Q: How can a small helical protein grip a site built largely of loops, where aromatic rings sit beside glycine-rich backbone and charged side chains? The target is flavodoxin from Allobaculum, possibly just one domain of it, and the binder is a 91-residue minibinder.

Target sequence: MNIQIVYFSASGITAKAARRLGDLTNSPVFEIEPAVPYTASDLDWTNKTSRSTLEMKKPMAPVDVKTLPDHLDCDTLLIGFPVWWYQAPSIINTFLSKVDTAGMKVAPFITSGGSGMEGVESQLERNFPKIDWKQGLRITPQTTDAQLNAWIESLN

Starting binder: MSDKLWKKGAQLMRFIQDLAEENDILISSRIGREAFNILMDDDIEDEDELYKKLKELIESLIEEEKAEGVPEELVEEMKKKIMKKLDEIFS

Here is the predicted structure of the unmutated complex.
């Protein structure tokens, strides 16, 4: 199994989970960065006109990405993100629209305090039906290395 | 809907999310998507209509948590807290 980890992180929580996975699997980690960083006010989902709220009104509309990887050299892609309005952030949809995942297994991981995987997985499968989606994982500070390794082994 | 009505609904959803996290309960995407659809509905201009839709959402949430096997005592306590918050927001 040849793993590439990619992630978007607004507050650093997903970045920490992605680095942990990279260390456990000895695999490369790539950050999906917006061209313009999110501020705290941009992330206020209780504000109807905050940047994150407006993006989630049109979740398939492109979000400018700072860089894309030249090439994903893997058979297994782990893609991590926080959950916005019980969905993947728009930047994840943009990333997946711009990269070639042919021949890859793709598994999402999320760092949500109160949202589960099932709805995020359904949304991703609906929006990208040609991607070979595998079972995702919700990662918390309580998630053990044994649980992470078991999840990774299940992707084989 | 207006910014005022949006903030009321978002306040409730923030409270529900925090309460769920405090009790190690996950909110289903179905409930979350319904909340989003309510808040994005530009035809909701009436505070009473928004209240009714949010109350229905709360009842759906509680029924799902019962079906997921959350203890009845916890579910009823959560319902009480959430309904109190709803009434407080719309007072």
């Amino acid at each position: 199994m040849n793993i590439q980890i990619v992630y978007f992180s607004a507050s650093g929580i997903t970045a920490k989970a992605a680095r942990r996975l990279g260390d456990l699997t000895n695999s490369p980690v790539f950050e999906i960065e917006p061209a313009v960083p999110y501020t705290a006010s941009d992330l206020d989902w209780t504000n109807k006109t905050s940047r994150s709220t407006l993006e989630m009104k049109k979740p398939m509309a492109p979000v400018d990405v700072k860089t894309l990887p030249d090439h994903l050299d893997c058979d297994t892609l782990l893609i991590g993100f926080p959950v916005w309005w019980y969905q993947a952030p728009s930047i994840i949809n943009t990333f997946l629209s711009k990269v070639d995942t042919a021949g890859m297994k793709v598994a999402p991981f999320i760092t949500s305090g109160g949202s589960g995987m099932e709805g995020v997985e359904s949304q991703l499968e609906r929006n990208f039906p040609k991607i070979d989606w595998k079972q995702g994982l919700r990662i918390t500070p309580q998630t053990t290395d044994a649980q992470l390794n078991a999840w990774i082994e299940s992707l084989n | 809907m207006s910014d005022k009505l949006w903030k009321k609904g978002a306040q409730l959803m923030r409270f529900i999310q925090d309460l769920a996290e405090e009790n190690d309960i996950l909110i289903s995407s179905r409930i979350g998507r319904e909340a989003f659809n309510i808040l994005m509905d530009d035809d909701i201009e009436d505070e009473d209509e928004l209240y009714k839709k949010l109350k229905e959402l709360i009842e759906s949430l509680i029924e799902e948590e019962k079906a997921e096997g959350v203890p009845e005592e916890l579910v009823e306590e959560m319902k009480k807290k959430i309904m109190k918050k709803l009434d407080e927001i719309f007072s």

A: It has to cover the rings while accommodating the polar groups around them. Every structure and binding outcome here is computed, and none is measured.

The binder's first helix lies along the target's W45 to K48 loop, its L26 and I27 meet the loop around target G114, and its second helix faces target M56, K57 and W85. Binder residues discussed here are numbered 42 or below, and target residues 45 or above. Each mutant is compared with the reference, the best design so far.

Q: What happens with L26->K and S29->M?

A: Predicted binding is far weaker. L26 lies against the target's G114 and R138, and S29 against G119, but the mutant cannot be placed reliably. Lysine may be repelled by R138, or methionine may be too bulky; the pair does not separate these possibilities.

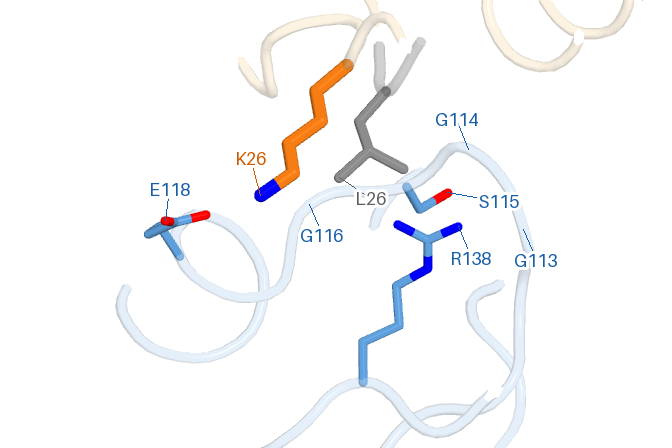
L26->K near target G113 to G116, E118 and R138, with the old side chain gray, the new one orange and target residues blue. Throughout, dashed lines are the polar contacts of just the one model drawn; the text goes by what most predictions agree on, which may be fewer bonds.

Q: And E21->N?

A: Predicted affinity is about level, so the reference stays. Glutamate rests on target G113, whereas the shorter, neutral asparagine only grazes G113 and G114. Elsewhere, binder R33 meets Q87 and F36 meets K57. The glutamate seems dispensable.

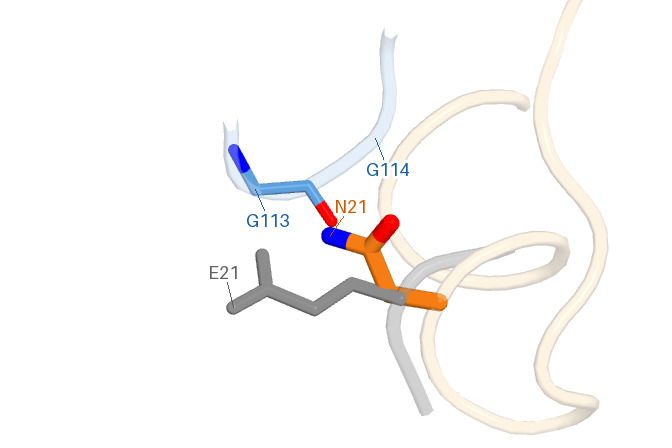
E21->N beside target G113 and G114.

Q: What about A10->S with R14->Y?

A: The modelled interaction gets weaker. In the first helix, A10 sits on target T46 and R14 on W45, and both replacements make only glancing contact. Binder M13 also leaves W45, though S29 gains a hydrogen bond to E118. Looser coverage of this loop probably explains the loss.

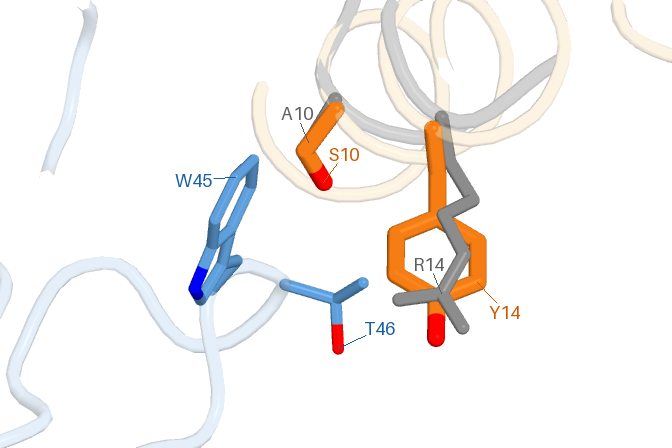
A10->S and R14->Y beside target W45 and T46.

Q: How do F36->R and M40->F fare?

A: Predicted affinity rises, and this mutant becomes the reference. In the second helix, F36 lies on target M56 and W85. Arginine keeps the W85 contact, reaches Q87 and hydrogen-bonds to the M56 backbone. Where M40 touches K57, phenylalanine covers M56, K57 and W85. Binder D42 also forms a salt bridge with K57, and S29 a hydrogen bond with E118. The pair plausibly keeps a ring on this patch while adding a polar anchor, but neither mutation can take sole credit.

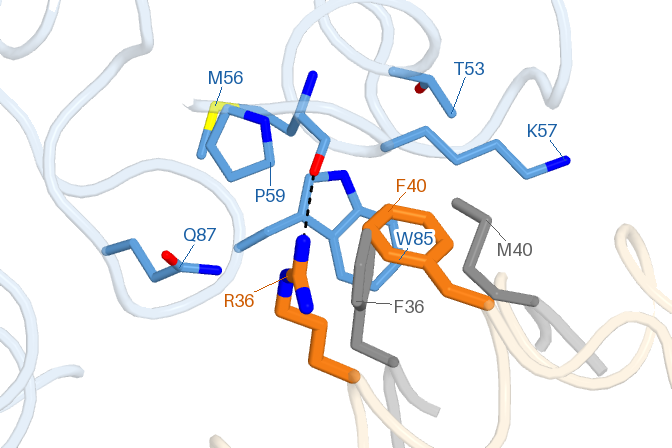
F36->R and M40->F among target M56, K57, W85 and Q87.

Q: What comes of A35->P with R36->V?

A: This mutant is inferior by the score. A35 brushes target Y86, while proline has no lasting contact and may distort the helix. Valine touches W85 and Y86 but cannot supply arginine's hydrogen bond to M56. The first helix also rearranges its bonds to Y86, and A10 loses T46.

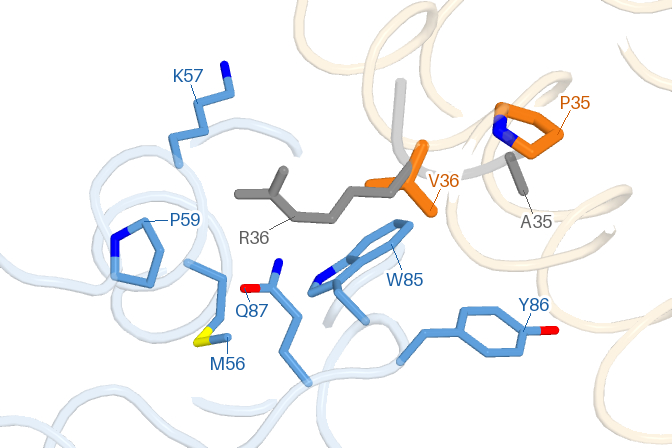
A35->P and R36->V near target M56, W85, Y86 and Q87.

Q: And M1->E, at the binder's tip?

A: Predicted binding is weaker. M1 makes a backbone hydrogen bond to target K48, and glutamate holds no consistent contact. Although an acid might seem suited to a nearby lysine, no salt bridge appears. Methionine may help position the backbone.

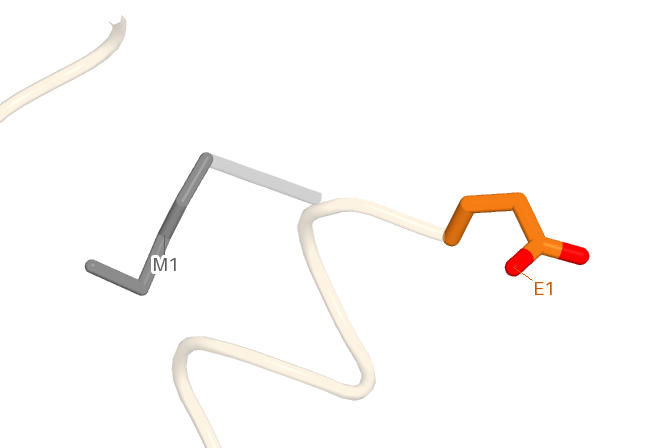
M1->E, with the old binder laid onto the new pose and no target residue close enough to draw.

Q: What do R36->N and F40->E do?

A: Predicted affinity falls sharply. The reference uses these residues to cover target M56, K57, W85 and Q87, and the mutant has no dependable pose. Asparagine may be too short, and glutamate puts a charge where a ring lies against largely nonpolar surface.

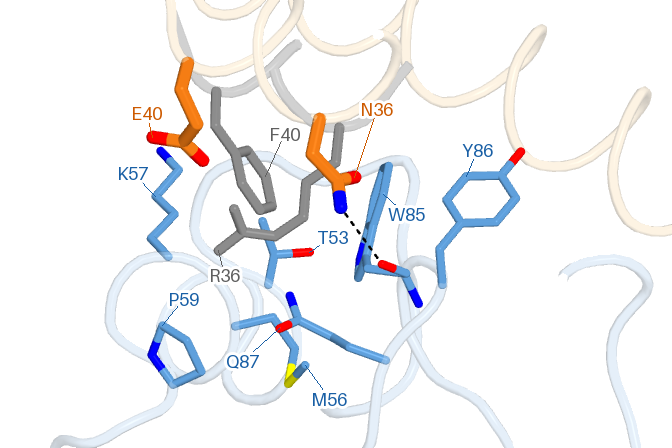
R36->N and F40->E near target M56, K57, W85 and Q87.

Q: How about S2->L?

A: The modelled interaction is essentially unchanged, and serine stays. Both side chains merely skim target K48, so the added hydrophobic bulk apparently finds little to cover.

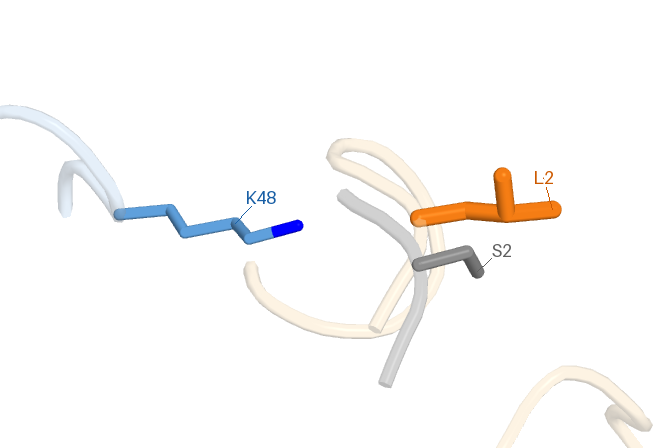
S2->L beside target K48.

Q: What does S29->G do?

A: Predicted binding is stronger, making this the new reference. Serine's hydrogen bond to target E118 disappears, and glycine only brushes E118 and G119. Binder R33 also ends up near the like-charged R126. These contacts do not explain the gain, though removing a side chain might let the helix settle more comfortably.

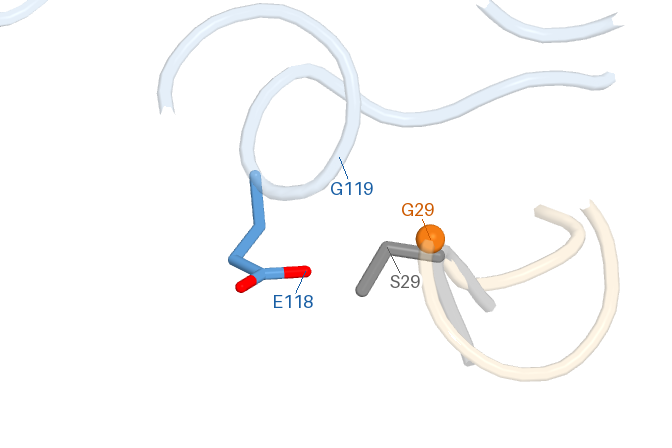
S29->G beside target E118 and G119.

Q: And W6->I together with R36->Q?

A: The modelled interaction gets much weaker. W6 spans target N47, K48, T53 and W85 and hydrogen-bonds to the T46 backbone, while R36 bonds to the M56 backbone. With both replaced, no trustworthy pose emerges. Isoleucine lacks the broad ring and glutamine lacks arginine's reach and charge, so either could be responsible.

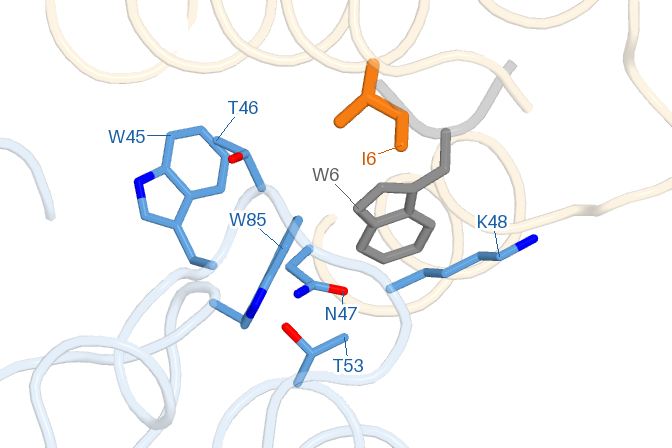
W6->I near target W45 to K48, T53 and W85.

Q: What is the effect of L26->Y?

A: Predicted affinity falls. Leucine fits along target G114, S115, G116 and R138. Tyrosine adds a hydrogen bond to R138 but packs only against G116 and R138. Close fit to the glycine-rich loop seems worth more than the new bond.

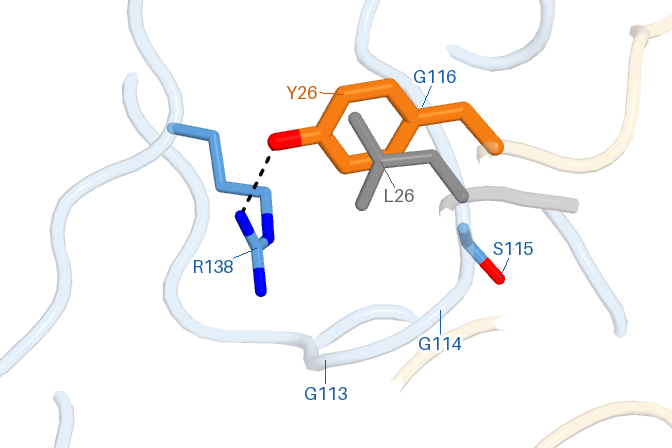
L26->Y beside target G113 to G116 and R138.

Q: And R36->K?

A: Predicted binding hardly changes, so arginine is retained. Lysine preserves the hydrogen bond to the target's M56 backbone and the contact with W85, though not Q87. Binder F40 gains T53, while D42 loses its salt bridge. Either long, positive side chain appears to serve.

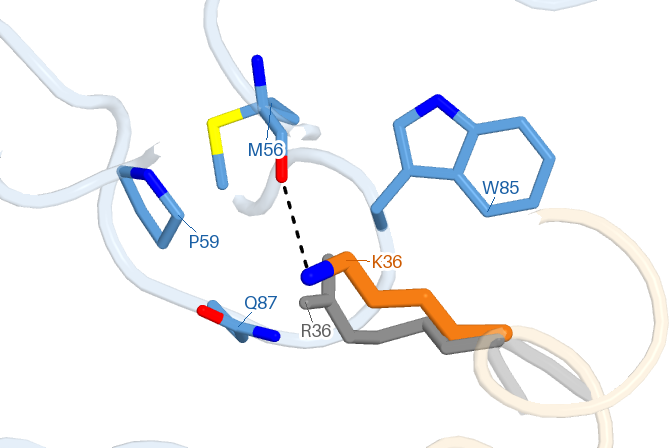
R36->K among target M56, P59, W85 and Q87.

Q: How does L39->M compare?

A: It is superior by the score and is carried forward. Both residues rest on target W85, and binder R36 moves its hydrogen bond from the M56 backbone to that of W85. Flexible, unbranched methionine may fit the ring better and give arginine room to shift.

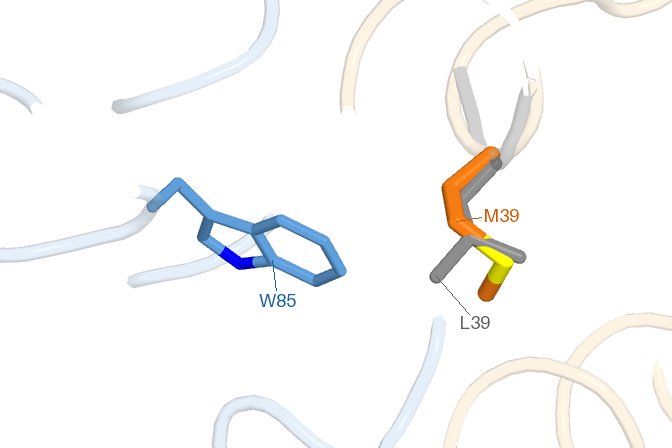
L39->M against target W85.

Q: What happens with F40->R and D42->Y?

A: Predicted affinity drops steeply. F40 covers target M56, K57 and W85, and D42 pairs with K57, but the mutant's placement is uncertain. Adding a positive charge near that lysine while removing its acidic partner is probably unfavorable, as is losing the ring at 40.

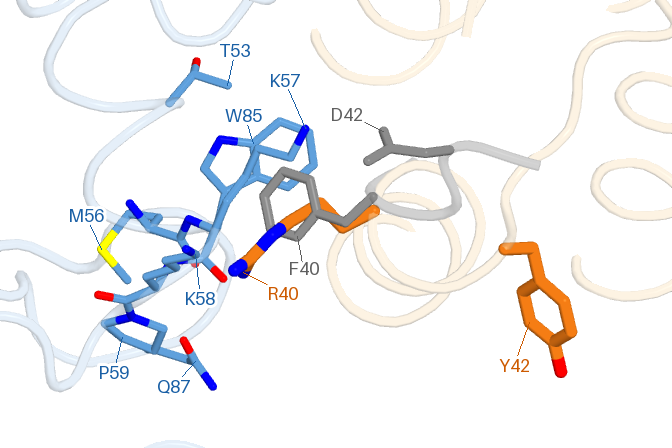
F40->R and D42->Y, laid onto the earlier design's pose, near target M56, K57 and W85.

Q: What about R14->K with Q17->E?

A: The two designs are about even by the score, and the reference stands. Lysine lies on target W45 as arginine does, and glutamate keeps glutamine's hydrogen bond to Y86 while also packing against it. Binder R36 switches back to the M56 backbone. These similarly shaped replacements seem to do the same jobs.

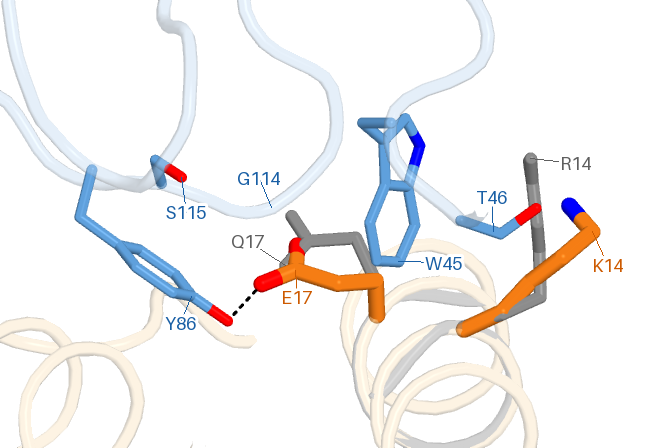
R14->K and Q17->E near target W45, T46 and Y86.

Q: And G32->S?

A: Predicted binding is much weaker. Glycine in the second helix scarcely meets target Y86, whereas serine presses against it, as does binder A35. Meanwhile Q17 loses its hydrogen bond to Y86, and I27 loses both its Y86 contact and a backbone hydrogen bond with G116. Even a small side chain here appears to crowd the tyrosine away from its other partners.

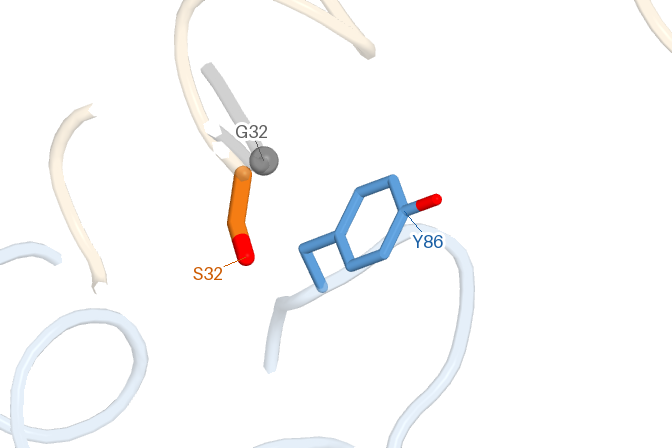
G32->S beside target Y86.

Q: What do G32->A and F40->G give?

A: The modelled interaction weakens greatly. Alanine contacts target Y86, and again binder Q17 loses its bond to that residue. Glycine at 40 gives up the contacts with M56, K57 and W85, and the first helix shifts its contacts toward W45. Both crowding at 32 and a gap at 40 are plausible causes.

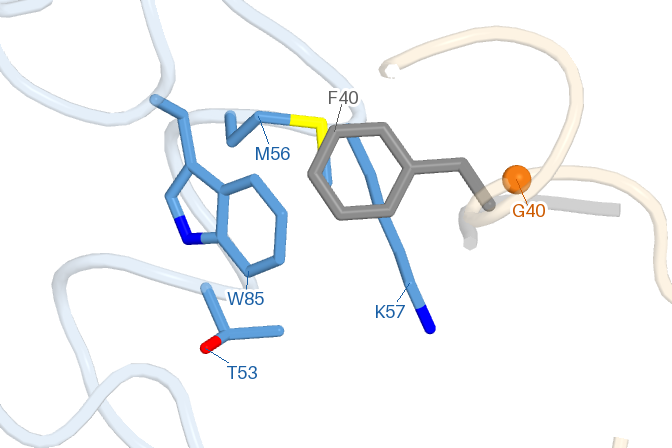
F40->G near target T53, M56, K57 and W85.

Q: How do W6->F and A35->I fare?

A: The modelled interaction gets stronger, and the mutant becomes the reference. Phenylalanine gives up tryptophan's hydrogen bond to the target's T46 backbone but packs against T46, N47, K48, T53 and W85. Isoleucine reaches both W85 and Y86, where alanine only grazes Y86. Binder I27 loses its backbone bond with G116. Fuller nonpolar coverage may outweigh the lost bonds, though the two mutations cannot be judged separately.

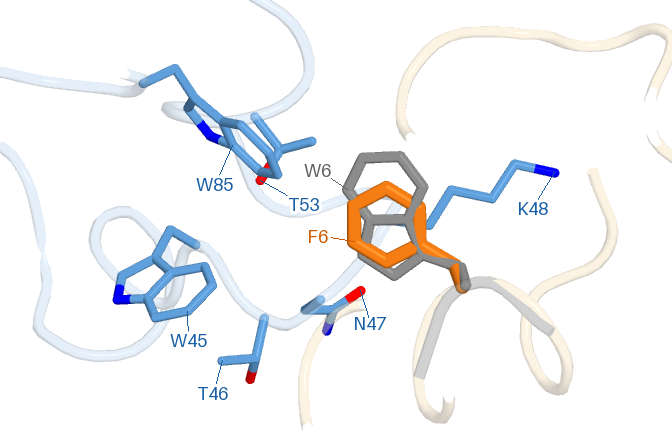
W6->F among target W45 to K48, T53 and W85.

Q: Which design is best overall?

A: The one carrying W6->F, S29->G, A35->I, F36->R, L39->M and M40->F. Its predicted binding is far stronger than the starting binder's, and its interface is modelled with confidence.

Final binder: MSDKLFKKGAQLMRFIQDLAEENDILISGRIGREIRNIMFDDDIEDEDELYKKLKELIESLIEEEKAEGVPEELVEEMKKKIMKKLDEIFS

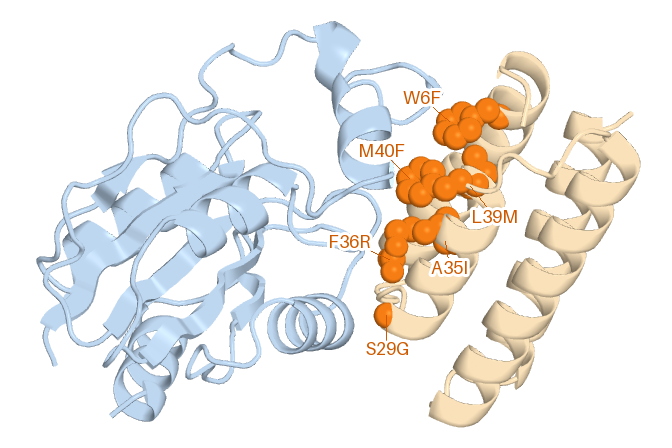
The final complex, with the target pale blue, the binder pale orange and side chains that differ from the start as orange spheres.

Q: What does this target want from a binder?

A: The predictions favor surrounding target W85 with nonpolar side chains: aromatic rings at binder positions 6 and 40, isoleucine at 35 and methionine at 39. Position 36 suits a long, positive residue that lies on W85 and bonds to nearby backbone. Of these, only 39 and 36 are examined through single mutations.

Around target Y86, they favor glycine at binder position 32, leaving room for I27 and for a hydrogen-bonding glutamine or glutamate at 17. Leucine at 26 and the backbone of 27 hold the glycine-rich loop, with glycine preferred at 29. The best design also keeps M1 by target K48, A10 on T46, M13 and a long basic residue at 14 on W45, and D42 paired with K57.

The predictions argue against a side chain at 32, tyrosine at 26 and glutamate at 1. From paired mutations, they also caution against charge or glycine at 40, shorter neutral residues at 36, proline at 35 and loss of the ring at 6. An extra hydrogen bond is a poor trade when it costs close packing.